# Fitting a nanobody to a bacterial toxin domain

A tryptophan stands in a loop of the target, with several nanobody side chains gathered around it. The target is a polymorphic toxin type 30 domain-containing protein from Actinomycetes, possibly one domain of it.

Target: MRALKPDPNGGAQKGIEYKRKDPETGNTVRLRVHDKDGTAPEGSNAANGDVYRISIGGRYQDEAGNLYHRQVHNPNSPNYNAAAANRTHIPWPSQHPLPY

Starting nanobody: QVQLVESGGGSVQAGGSLRLSCAASGRTDDIVFMAWFRQAPGKERENVAVIIWDGDRPYYAESVKGRFTISRDNAKNTVYLQMNSLKPEDTAVYYCAAASFESLVRGRGDLYGYWGQGTQVTVSS

Backbone model:
């Protein structure tokens, strides 16, 4: 685990990264936790507070486990999807009520 | 398989301190991060503090910043919550939770796959 390196494209600049190779699939799994990003789109999770992101094999995961292309956040990409990009930035810390 | 056992709860007067412990056993090498949650009667459970395994930056809920400290003892596979300047509003059952590598790859809203049974903290005015 290591501190995030500054994003040369102006994204979130402070946070922590955890990285491990999944021995069953060979995919690299990353957890990134970073501070509120004032440059993120207004109303987004990243603009509103701290978030975490999970990536598996280079694709970003939302809370439901769906995987999205690494360029999902890039408006210049054919893979762009603003709603999915927002869902892959999950509010940190995650809140989960106990089941009965 | 990870088992979590909390201890250290009890009753204290406002302004006092308590230290909670959460001992992890089993496949502890698979733990990515651990958290403390609390639930007061009639309220939803809320996250209080999070520590990432091997991380240098814990996270705290605003209501406890500056008063609570989460830490880890690597030799004992134990996470602590030092609670200082306690207020009656801190009265709750406190739960330890762990997120494993398996939990991360599963996704499905169950980030914290392992929970302790809880320990009662009561702060009287």
């Amino acid at each position: 685990m290591r501190a995030l390196k500054p994003d040369p494209n102006g994204g979130a600049q402070k946070g922590i990264e955890y990285k491990r190779k999944d021995p069953e699939t060979g995919n690299t799994v990353r957890l990134r936790v970073h501070d509120k990003d004032g440059t993120a789109p207004e109303g987004s999770n990243a603009a509103n507070g701290d978030v975490y992101r999970i990536s598996i094999g280079g694709r970003y995961q939302d809370e439901a486990g769906n995987l999205y292309h690494r360029q999902v956040h890039n408006p210049n990409s054919p893979n762009y999807n603003a709603a999915a990009a927002n869902r892959t930035h999950i509010p940190w810390p995650s809140q989960h009520p106990l089941p009965y | 398989q990870v088992q979590l056992v909390e201890s250290g709860g009890g009753s204290v007067q406002a302004g006092g301190s308590l230290r909670l412990s959460c001992a992890a056993s089993g496949r502890t090498d698979d733990i990515v991060f651990m958290a403390w949650f609390r639930q007061a009667p009639g309220k939803e459970r809320e996250n209080v503090a999070v520590i990432i395994w091997d991380g240098d930056r814990p996270y705290y809920a605003e209501s406890v910043k500056g008063r609570f400290t989460i830490s880890r003892d690597n030799a004992k596979n134990t996470v602590y919550l030092q609670m200082n300047s306690l207020k009656p509003e801190d009265t709750a059952v406190y739960y330890c939770a762990a997120a494993s590598f398996e939990s991360l790859v599963r996704g499905r809203g169950d980030l914290y796959g392992y929970w302790g049974q809880g320990t009662q903290v009561t702060v009287s005015s």

Numbering is sequential along each chain and follows no antibody scheme. The tryptophan is the target's Trp92, met by the binder's CDR1 and CDR2 loops, while CDR3 lies against the target's strands. No candidate was made or tested; all structures and binding effects are predictions.

Swapped residues are always the binder's, and the partners they touch are the target's. Each candidate is compared with the current lead, initially the starting nanobody.

## 1. Positions 57 and 106

Arg57 in CDR2 forms a salt bridge with Asp35, and Arg106 in CDR3 grazes Gln61. What happens with methionine in place of Arg57 and histidine in place of Arg106?

The pair is predicted to be harmless, but offers no advance and is not kept. Neither newcomer holds a steady contact, suggesting that this bridge is dispensable.

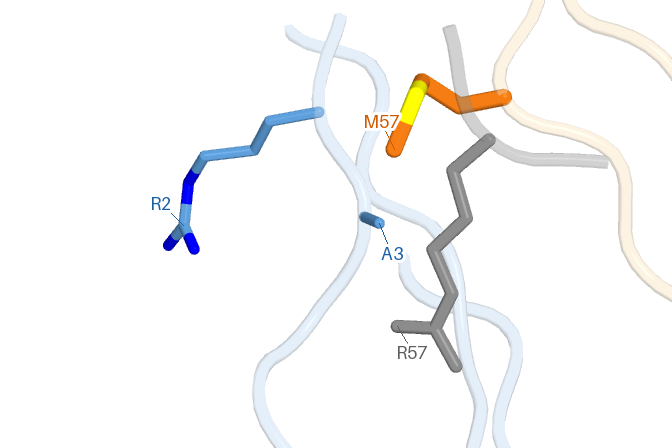
Methionine (orange) in place of Arg57 (gray, overlaid on the new pose), near target Arg2 and Ala3 (blue). In every panel, a dashed line is a polar contact in that particular model; some don't hold up in repeat predictions, and the text doesn't count them.

## 2. Positions 101 and 107

In CDR3, Phe101 rests against Arg20, Asp22 and Val29, while Gly107 skims Gln61, Glu63 and Gly65. How does a candidate fare with asparagine in place of Phe101 and methionine in place of Gly107?

Predicted binding is weaker. No reliable pose emerges, so blaming the missing ring is only a guess.

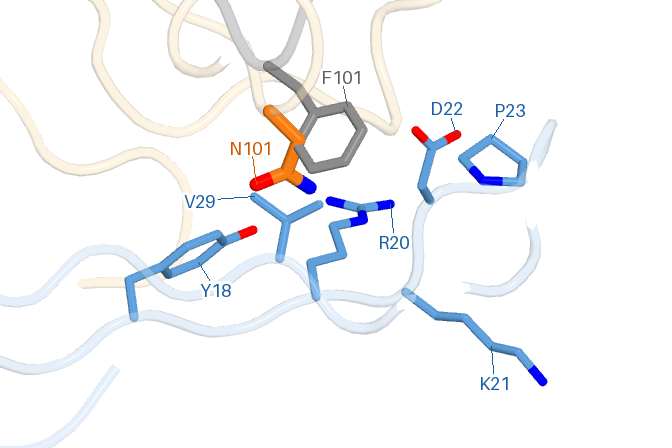
Asparagine in place of Phe101, near target Arg20, Asp22 and Val29.

## 3. Position 52

Ile52 in CDR2 touches Met1, Ile16, Val33 and Trp92. Does valine in place of Ile52 matter?

Predicted binding is about level, and the current lead stays. Valine only brushes Met1 and Ile16, but the pose shifts and binder Leu111 reaches Trp92, perhaps compensating.

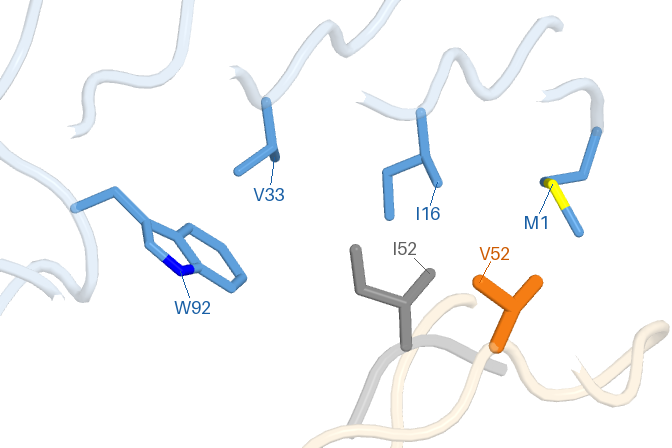
Valine in place of Ile52, with target Met1, Ile16, Val33 and Trp92.

## 4. Positions 32 and 108

Val32 in CDR1 leans on Tyr18, and Arg108 in CDR3 grazes Glu63. What follows from lysine in place of each?

There is neither a predicted gain nor a loss, and neither swap is kept. In a shifted pose, Lys32 still meets Tyr18 and Lys108 remains peripheral, so their roles seem preserved.

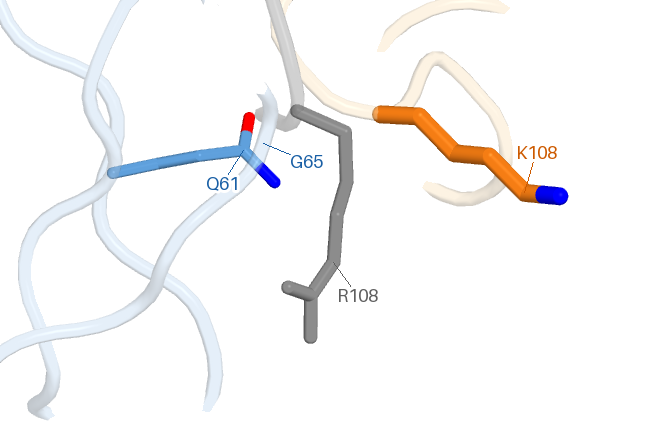
Lysine in place of Arg108, old binder overlaid, near target Gln61 and Gly65.

## 5. Position 109

The backbone of Gly109 in CDR3 hydrogen-bonds to Glu63 and His96. Is there room for serine in place of Gly109?

The swap is predicted to be harmless, leaving the current lead unchanged. Serine bonds to Tyr52 and the Glu63 backbone, plausibly an even trade.

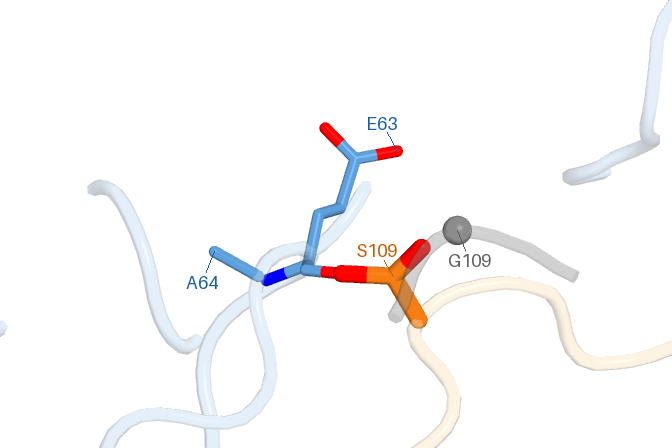
Serine in place of Gly109, beside target Glu63 and Ala64.

## 6. Positions 52 and 105

Ile52 occupies its patch by Trp92, and Val105 in CDR3 touches Val29. What about leucine in place of Ile52 and isoleucine in place of Val105?

Predicted binding hardly moves, so both are set aside. Leucine retains only Met1 and Ile16, while Ile105 adds Ile56 and a backbone hydrogen bond to Gln61. The effects may cancel.

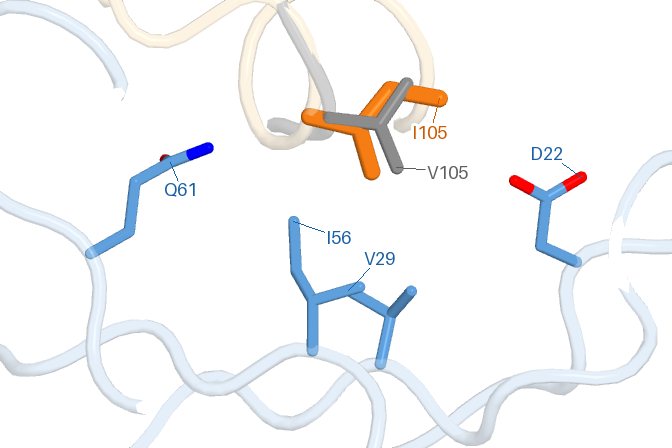
Isoleucine in place of Val105, with target Val29, Ile56 and Gln61.

## 7. Positions 101 and 109

Phe101 covers Arg20, Asp22 and Val29, and Gly109 bonds to Glu63 and His96. What comes of glutamate in place of Phe101 with serine in place of Gly109?

The result is a predicted loss, with no dependable pose. Serine alone is tolerated, so suspicion falls on glutamate, which removes a ring and may repel Asp22.

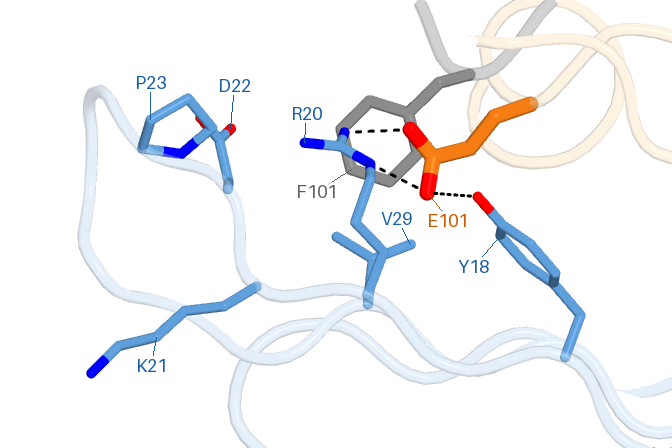
Glutamate in place of Phe101, near target Arg20, Asp22 and Val29.

## 8. Positions 50 and 110

Val50 in CDR2 sits against Trp92 and Pro93, while Asp110 in CDR3 just reaches His96. How do threonine in place of Val50 and isoleucine in place of Asp110 fare?

Predicted binding is stronger, and this candidate becomes the current lead. Threonine keeps valine's partners, isoleucine meets Leu98 and Pro99, and binder Arg106 forms salt bridges with Asp22 and Glu24. The added nonpolar contact may help, though neither swap is tried alone.

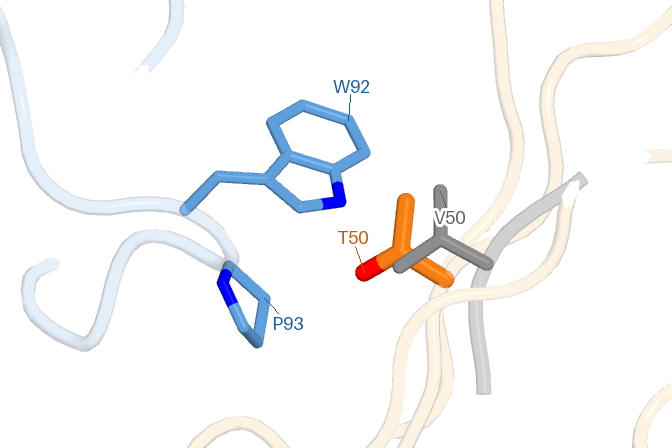
Threonine in place of Val50, beside target Trp92 and Pro93.

## 9. Positions 58 and 101

Pro58 in CDR2 has no lasting partner, and Phe101 still lies on Arg20, Asp22 and Val29. What do alanine in place of Pro58 and tryptophan in place of Phe101 bring?

They bring a predicted gain, and both join the current lead. Alanine stays out of contact, while tryptophan spans Tyr18, Lys19, Arg20, Val29 and Leu31. Its broader ring probably suits these strands, although alanine could contribute indirectly.

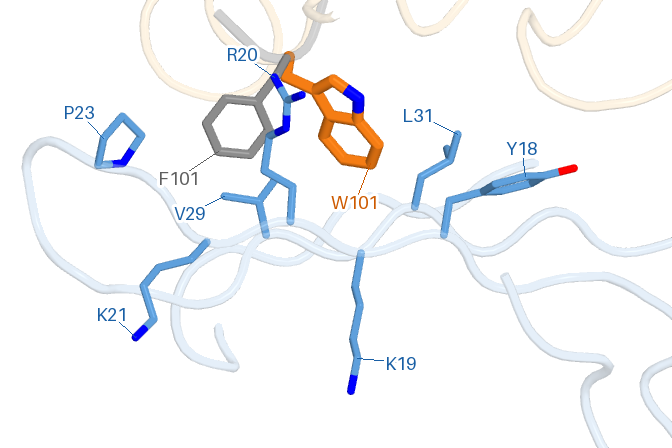
Tryptophan in place of Phe101, with target Tyr18, Lys19, Arg20, Val29 and Leu31.

## 10. Positions 59 and 106

Tyr59 in CDR2 now touches Asp50 and Trp92, and Arg106 pairs with Asp22 and Glu24. What happens with valine in place of Tyr59 and leucine in place of Arg106?

The pair is predicted to be harmful. The pose shifts, with valine on Trp92 and Pro93 and leucine unengaged. Losing the salt bridges, the ring or both could explain it.

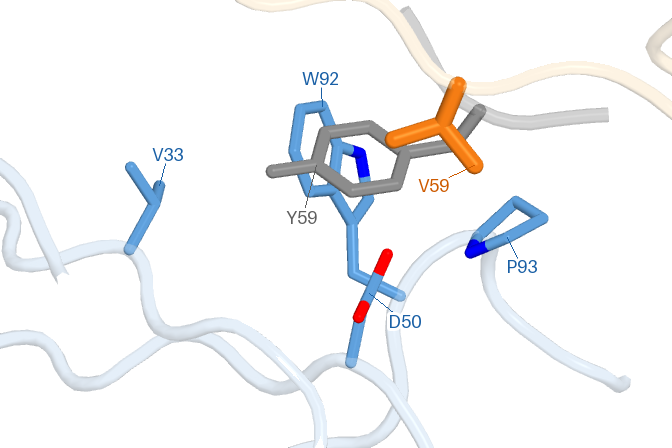
Valine in place of Tyr59, near target Asp50, Trp92 and Pro93.

## 11. Position 109

Gly109 retains its backbone bond to His96. How does leucine in place of Gly109 compare?

Predicted binding is weaker. Leucine finds no stable partner, the pose moves, and binder Trp101 loses Lys19. This spot may accommodate only small residues.

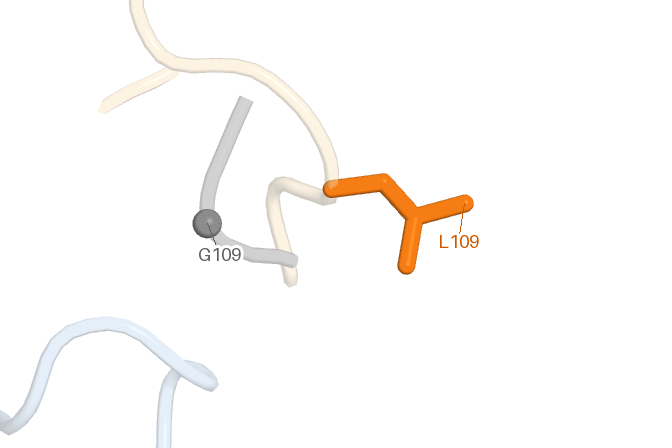
Leucine in place of Gly109, old binder overlaid, with no target residue near enough to draw.

## 12. Positions 54 and 109

Asp54 in CDR2 brushes Met1 and Tyr18, while Gly109 bonds to His96. What of serine in place of Asp54 and threonine in place of Gly109?

A predicted loss follows. Both newcomers make only glancing contact, and binder Leu104 and Arg106 lose their respective bonds to Gln61 and Asp22. Branched threonine may disturb CDR3, though serine could share the blame.

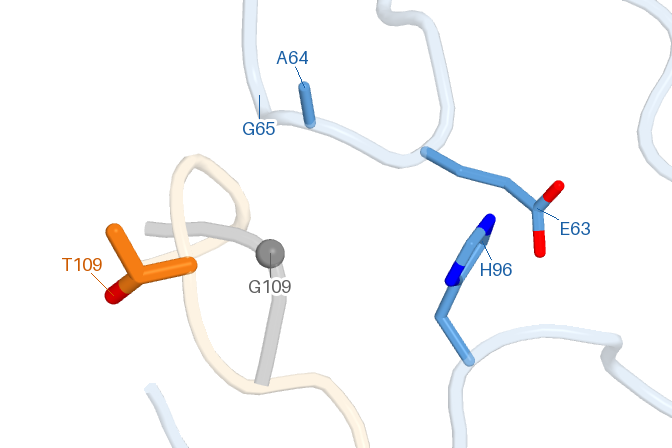
Threonine in place of Gly109, near target Glu63, Ala64 and His96.

## 13. Positions 30 and 55

Asp30 in CDR1 forms a salt bridge with Arg20, and Gly55 in CDR2 skims Tyr18. What changes with glutamate in place of Asp30 and leucine in place of Gly55?

Together they are predicted to be harmful. The bridge survives and leucine gains Met1 and Ile16, so the contacts offer no clear explanation.

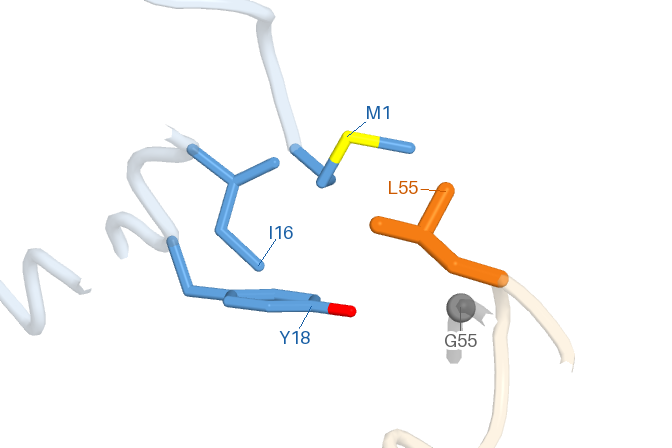
Leucine in place of Gly55, with target Met1, Ile16 and Tyr18.

## 14. Positions 59 and 110

Tyr59 meets Asp50 and Trp92, and Ile110 rests on Pro99. Where do isoleucine in place of Tyr59 and threonine in place of Ile110 leave the design?

Its predicted binding is weaker. Ile59 touches Trp92 and Pro93, while Thr110 lets go of the target. The lost ring or the lost Pro99 contact may be responsible.

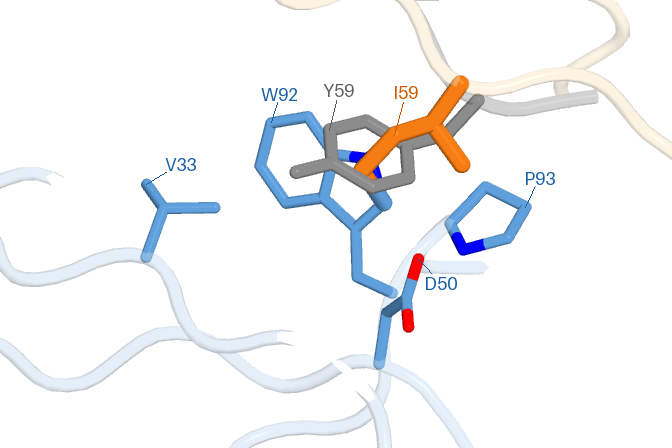
Isoleucine in place of Tyr59, near target Asp50, Trp92 and Pro93.

## 15. Positions 29 and 111

Asp29 in CDR1 bonds through its backbone to Arg20, and Leu111 in CDR3 now lies against His96. What about tryptophan in place of Asp29 and threonine in place of Leu111?

The predicted loss is large. Trp29 keeps the backbone bond, but Thr111 disengages and the pose shifts. Leucine may brace the interface, though its effect is not isolated.

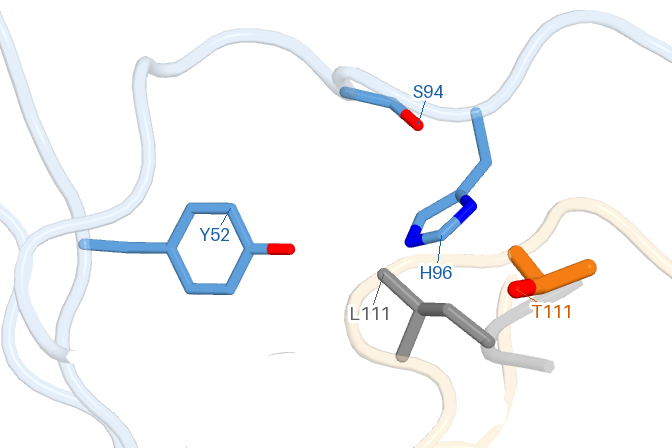
Threonine in place of Leu111, near target Tyr52, Ser94 and His96.

## 16. Position 33

Phe33 in CDR1 sits among Leu31, Tyr52 and Trp92. What does tryptophan in place of Phe33 do?

This swap is predicted to be helpful and enters the current lead. The larger ring keeps the same partners, probably filling the space better. Binder Val32 also gains Leu31, and framework Asn47 hydrogen-bonds to Gln95.

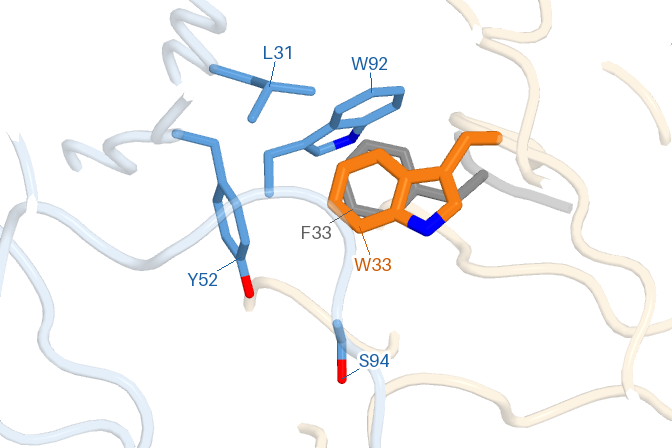
Tryptophan in place of Phe33, with target Leu31, Tyr52 and Trp92.

## What this target wants

The best design overall carries Trp33, Thr50, Ala58, Trp101 and Ile110: QVQLVESGGGSVQAGGSLRLSCAASGRTDDIVWMAWFRQAPGKERENVATIIWDGDRAYYAESVKGRFTISRDNAKNTVYLQMNSLKPEDTAVYYCAAASWESLVRGRGILYGYWGQGTQVTVSS

Its predicted binding is far stronger than the starting nanobody's, with moderate confidence in the modelled interface.

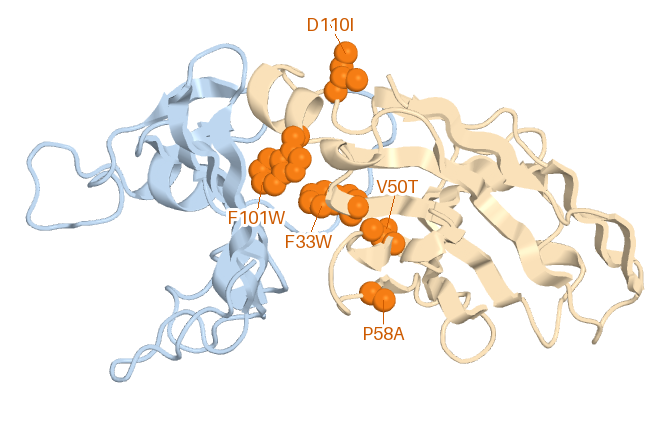
The final complex, with the target pale blue, the binder pale orange and changed side chains as orange spheres.

The predictions favor broad aromatic rings at binder positions 33, against target Trp92, and 101, across the target's strands. Only the gain at 33 comes from a lone swap. Around target Trp92 and Pro93, they favor tyrosine at binder position 59 and accept compact threonine or valine at 50.

In CDR3, paired swaps suggest nonpolar side chains at 110 and 111, and arginine at 106 facing target Asp22 and Glu24. The predictions argue against asparagine or glutamate at 101, anything larger than serine at 109, and assuming that extra contact alone improves a binder.